How do you bind a surface that is both positively charged and greasy? That is the problem at this site on a single-stranded DNA endonuclease from Sphingomonadaceae. Arginines and a lysine lie among methionines, leucines and alanines, so a partner has to accommodate charge and hydrocarbon side by side. The structures and binding effects we will discuss are all model predictions, and experiments could show something different.

Here is the target, possibly one domain of the protein: MSLLSRTASRMLLANARMSARHPAFDPYPLVRLFNPLGPGTWLVSELYPDGDTLFGLADLGFGCPELGCFSLREVAGIHLPFGMGIERDRMFRTRQRMSRWTEVSRLLGSIGAAQAYLDQMERAFGSIPEIPLKRG

And here is our starting minibinder, 85 residues long: MEKKFSLKAIEKEIEKYSGRAGYYLREVFALVKENYKDGISKDEMEDYADEFIEEAMAAGYHGREFEESMDEALDIIDEIFEKLA

Its third and fourth helices face the target stretch from Ser5 to Arg17. Each change is made in the binder and judged against the template, the best design so far.

## Leu74→Ile

We begin in helix 4 with Leu74→Ile, which is predicted to weaken binding. Both isomers pack against the target's Arg6 and Arg10, but a backbone hydrogen bond to Arg6 disappears. Branching closer to the backbone may make isoleucine a poorer fit.

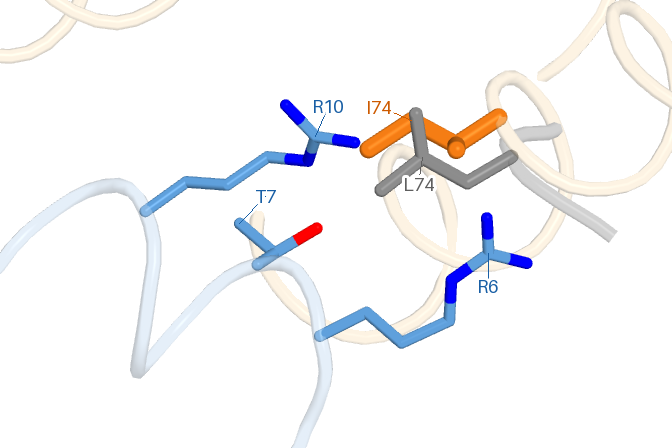
Leu74→Ile, with the old side chain in gray, the new one in orange, and target Arg6, Thr7 and Arg10 in blue. Only one of the repeated predictions is pictured each time, with dashes for its possible hydrogen bonds; the text follows the consensus of the predictions, so the two can differ.

## Asp75→Thr

Next door, Asp75→Thr leaves predicted affinity about the same. Aspartate forms a salt bridge with the target's Arg6, which threonine only grazes. Perhaps the bridge is dispensable because the binder's Asp78 also pairs with that arginine.

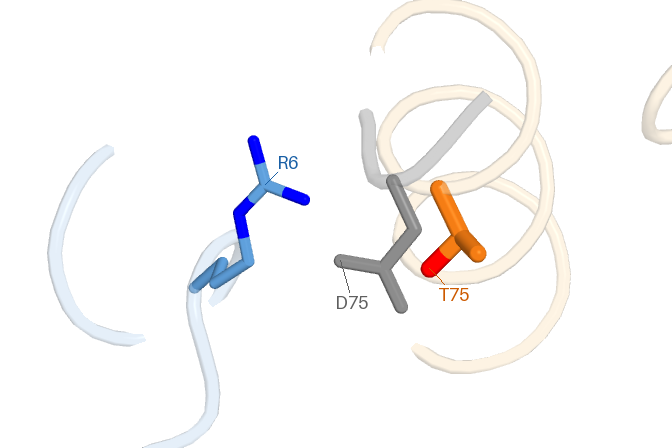
Asp75→Thr beside target Arg6.

## His62→Tyr

For His62→Tyr, in the loop between helices 3 and 4, the predicted effect is positive. Histidine hardly reaches the target's Met11 and Leu30. Tyrosine packs against both, adds Tyr28, and hydrogen-bonds to the backbone of Thr94. It is tempting to credit those contacts, though this comparison alone cannot establish the cause. The mutant becomes our template.

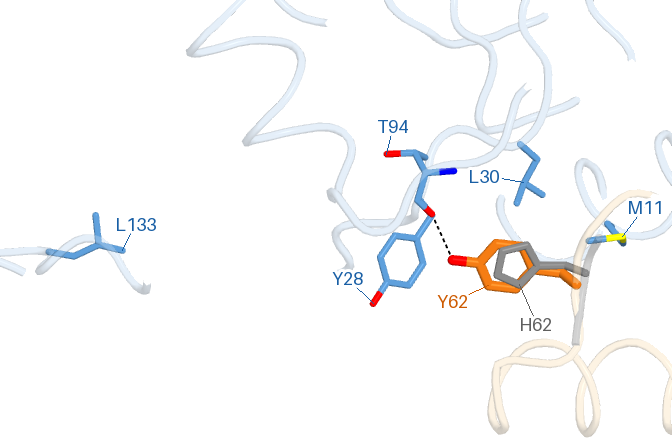
His62→Tyr among target Met11, Tyr28, Leu30, Thr94 and Leu133.

## Tyr62→Glu

With Tyr62→Glu, predicted affinity is essentially unchanged. Yet glutamate gives up the ring's packing and hydrogen bond, merely brushing the target's Leu30. So tyrosine's contacts seem not to be required. We keep Tyr62.

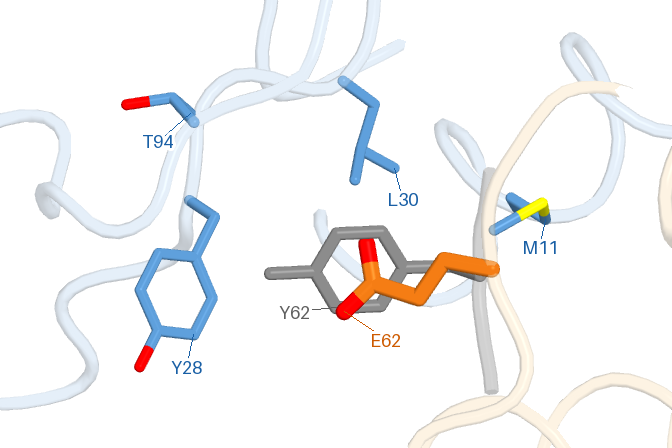
Tyr62→Glu with target Met11, Tyr28, Leu30 and Thr94.

## Met57→Ile

In helix 3, Met57→Ile lowers predicted affinity. Methionine lies against the target's Met11 and Ala14, while isoleucine holds only Met11. Elsewhere, binder Tyr61 gains packing on Leu133, and binder Leu74 loses it on Arg10. A long, flexible chain probably spans this nonpolar patch better than a short, branched one.

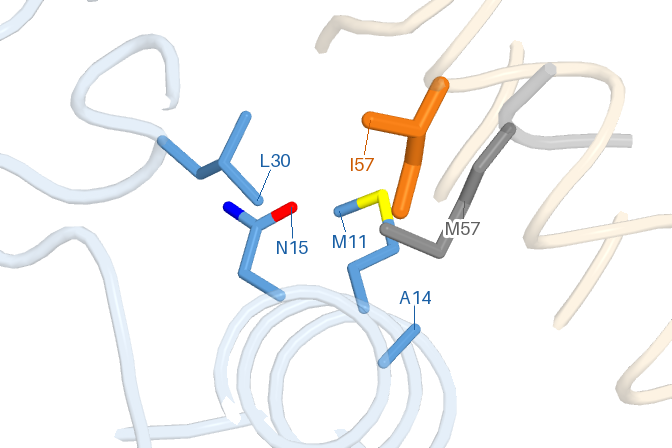
Met57→Ile facing target Met11, Ala14, Asn15 and Leu30.

## Leu74→Asp

Leu74→Asp is predicted to weaken binding greatly. Aspartate still touches the target's Arg6, and trades packing on Arg10 for a salt bridge. Why doesn't that pay? Remember that arginine has a hydrocarbon stem beneath its charged tip. Leucine likely covers those stems well, whereas a carboxylate must shed water to sit there.

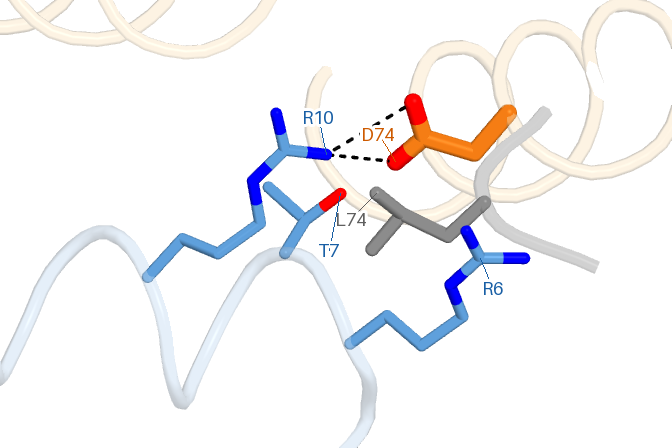
Leu74→Asp with target Arg6, Thr7 and Arg10.

## Asp71→Ala

The predicted effect of Asp71→Ala, in helix 4, is strongly negative. Aspartate hydrogen-bonds to the target's Ser5 and to both the side chain and backbone of Thr7. Alanine keeps only the bond from its own backbone to Thr7. Binder Glu67 gains a backbone bond to Thr7, apparently too little to replace the carboxylate's network.

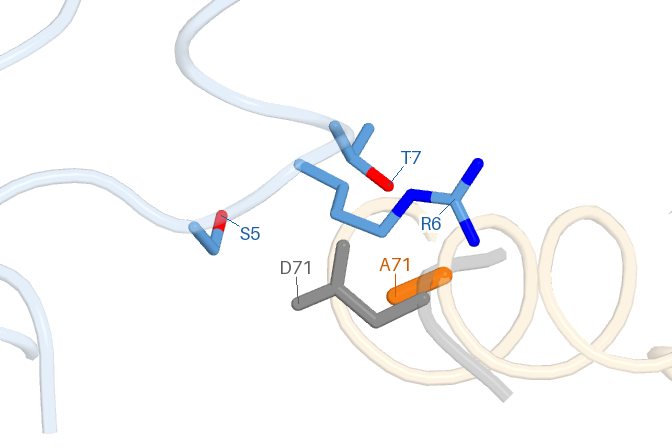
Asp71→Ala next to target Ser5, Arg6 and Thr7.

## Tyr62→Asn

Back in the loop, Tyr62→Asn makes no appreciable difference to predicted binding. Asparagine loses the bond to the target's Thr94 and only skims Met11, Tyr28 and Leu30. Very different side chains thus do about equally well here, and the contacts don't explain why histidine trails tyrosine.

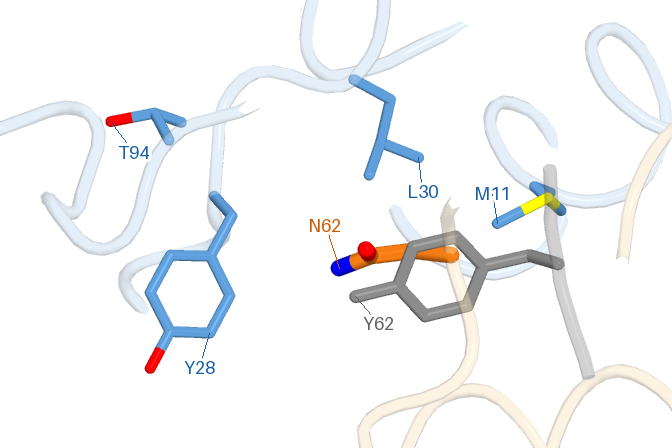
Tyr62→Asn near target Met11, Tyr28, Leu30 and Thr94.

## Asp50→Glu

Predicted affinity is lower with Asp50→Glu, in helix 3. The charge is the same, but the salt bridge to the target's Arg10 is gone, and glutamate makes only glancing contact with Arg10 and Arg17. The extra methylene presumably carries the carboxylate out of position.

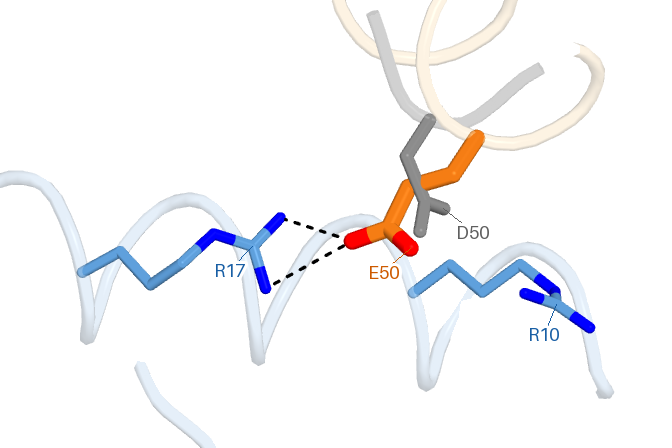
Asp50→Glu with target Arg10 and Arg17.

## Glu67→Leu

Glu67→Leu, in helix 4, brings a large drop in predicted affinity. Glutamate hydrogen-bonds to the target's Ser5, pairs with Arg88, and packs against Ser5, Thr7 and Ala8. Leucine offers only packing, on Ala8 and Met11. Binder Asp71 gains a bond to the Arg6 backbone, but binder Phe66 and Leu74 lose their packing on Thr7 and Arg10, respectively. The polar links look hard to replace.

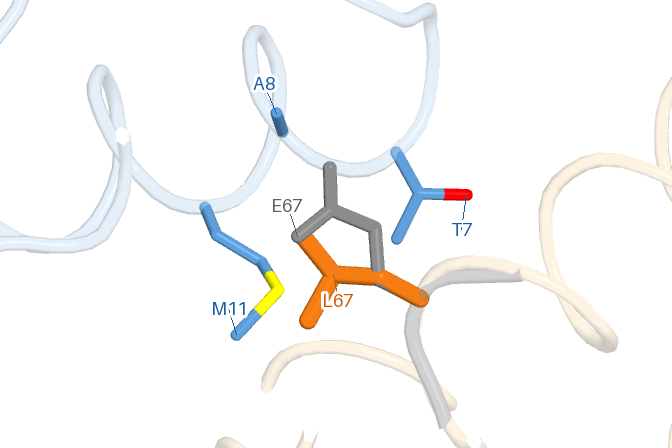
Glu67→Leu, with the old binder laid onto the new pose, beside target Thr7, Ala8 and Met11.

## Glu46→Leu

Glu46→Leu, in helix 3, is predicted to strengthen binding. Both side chains make only marginal contact with the target's Arg6 and Arg10, so the interface offers no clear explanation. Leucine does favor helices, but that is only a guess at the cause. This mutant, which retains Tyr62, is now the template.

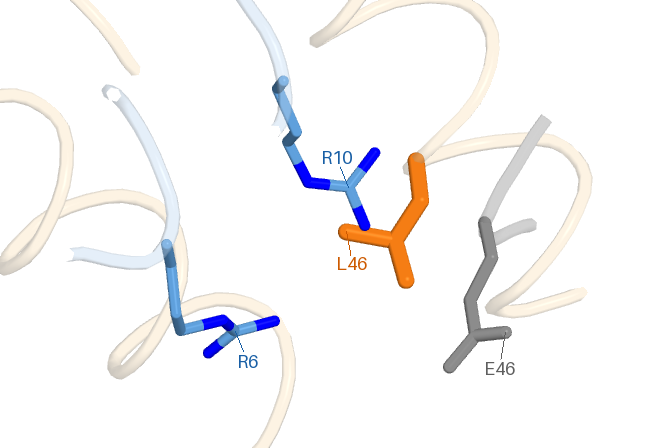
Glu46→Leu near target Arg6 and Arg10.

## Asp71→Ser

For Asp71→Ser, the predicted effect is negative. Serine preserves this template's hydrogen bonds to the target's Thr7, while binder Glu67 gains a backbone bond to Thr7 and loses a salt bridge to Arg90. Taken with alanine, this suggests that hydrogen bonding does part of the job, and aspartate's charge or shape does the rest.

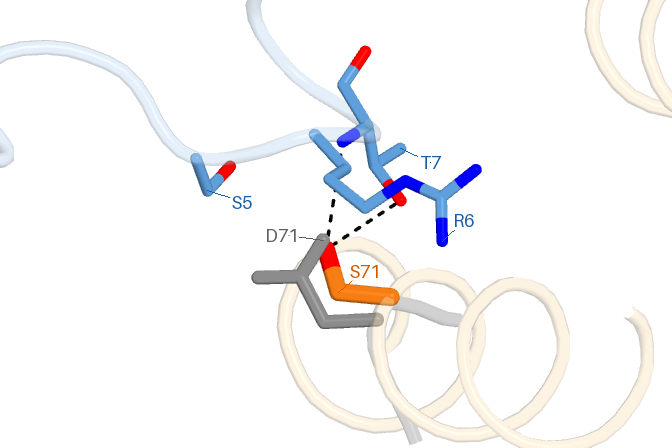
Asp71→Ser with target Ser5, Arg6 and Thr7.

## Glu54→Tyr

In helix 3, Glu54→Tyr is predicted to weaken binding sharply. Glutamate rests on the target's Ala14 and forms a salt bridge with Arg17. Tyrosine packs on Met11 instead, and the whole pose shifts. Binder Ile53 moves from Arg10 to Thr7, Met57 exchanges Ala14 for Tyr28, Phe66 leaves Thr7, and Leu46 settles on Arg10. Losing the bridge while adding bulk may push the helix out of register.

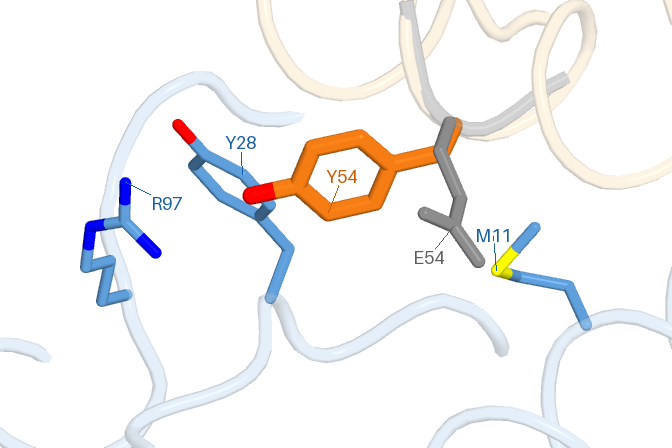
Glu54→Tyr, with the old binder overlaid on the new pose, and target Met11, Tyr28 and Arg97.

## Glu54→Pro

Predicted affinity falls with Glu54→Pro. Proline, which tends to strain helices, loses the bridge to the target's Arg17 and scarcely meets Ala14. Binder Asp50 and Met57 also lose packing, on Arg10 and Ala14. New contacts from binder Arg20, Tyr23 and Glu27 to the target's Glu130 and Leu133 don't compensate. Both substitutions at 54 point to the Arg17 bridge as a likely anchor.

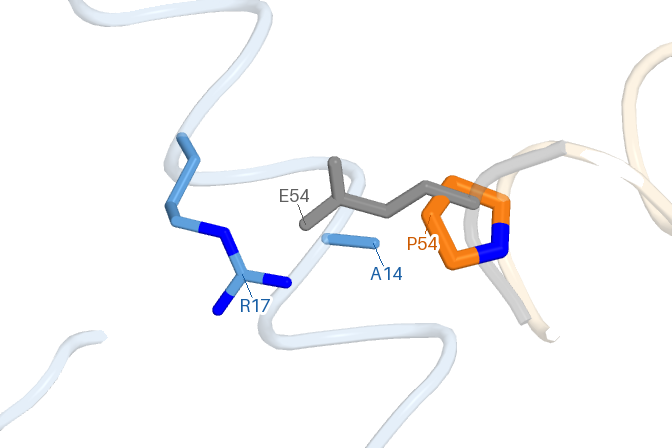
Glu54→Pro facing target Ala14 and Arg17.

## Phe66→Trp

The predicted effect of Phe66→Trp, in helix 4, is about neutral. The larger ring keeps phenylalanine's packing on the target's Thr7 and reaches Met11 as well. There seems to be room for it but little reward, so Phe66 stays.

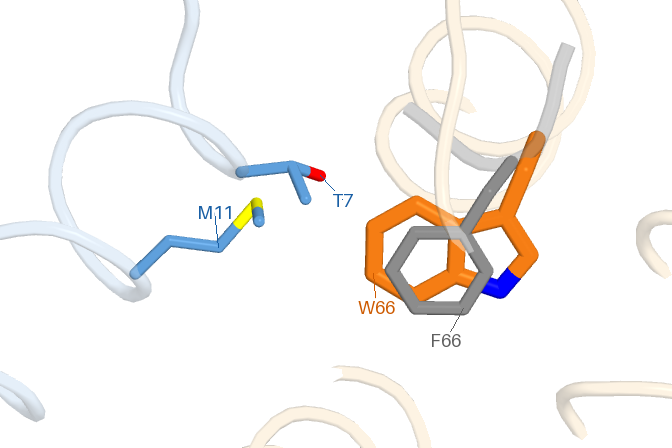
Phe66→Trp against target Thr7 and Met11.

## Glu67→Phe

With Glu67→Phe, predicted affinity is much lower. In this template, glutamate hydrogen-bonds to the target's Ser5 and bridges to both Arg88 and Arg90. Phenylalanine trades those links for packing on Thr7, Ala8 and Met11, while binder Tyr62 picks up Tyr28 and Phe66 picks up Met11. As with leucine, added nonpolar contact appears a poor substitute for the carboxylate.

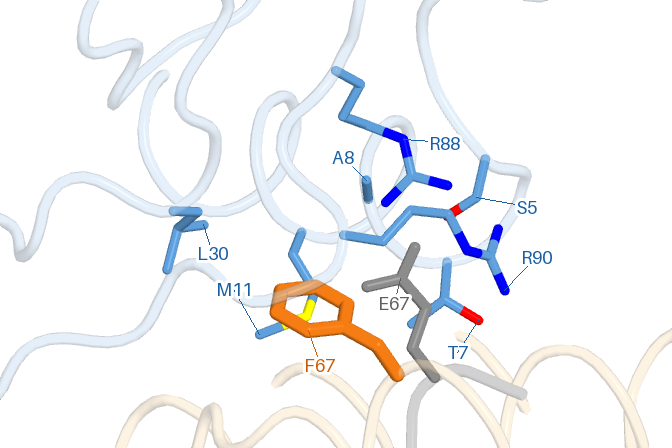
Glu67→Phe among target Ser5, Thr7, Ala8, Met11, Leu30, Arg88 and Arg90.

## What this target wants

Our best design is Glu46→Leu/His62→Tyr, with a confidently modelled interface and much higher predicted affinity than the start: MEKKFSLKAIEKEIEKYSGRAGYYLREVFALVKENYKDGISKDEMLDYADEFIEEAMAAGYYGREFEESMDEALDIIDEIFEKLA

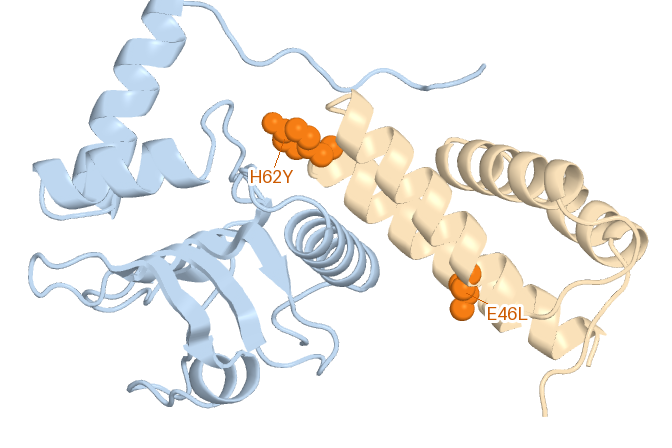
The final complex, with the target in pale blue, the binder in pale orange, and side chains that differ from the start as orange spheres.

The predictions favor precisely placed acids on the binder: Asp50 for the target's Arg10, Glu54 for Arg17, Glu67 for Ser5, Arg88 and Arg90, and Asp71 for Thr7. Between these, they favor nonpolar side chains of the proper shape, with Met57 across Met11 and Ala14, and Leu74 against Arg6. In the final model, binder Tyr61 also packs along Ile131 to Leu133, and Glu27 and Glu55 pair with Arg135 and Lys134, although no mutant tests those positions.

There is more freedom elsewhere. Position 66 accepts either phenylalanine or tryptophan, and 75 can do without its charge. Leucine is preferred to glutamate at 46, and tyrosine to histidine at 62, where glutamate and asparagine serve about as well.

What should you avoid? The predictions argue against hydrophobic residues at 67, removing the carboxylate at 54 or 71, lengthening Asp50, and isoleucine at 57 or 74. And a nearby arginine doesn't always call for an acid: at 74, leucine's packing is predicted to be worth far more than aspartate's salt bridge.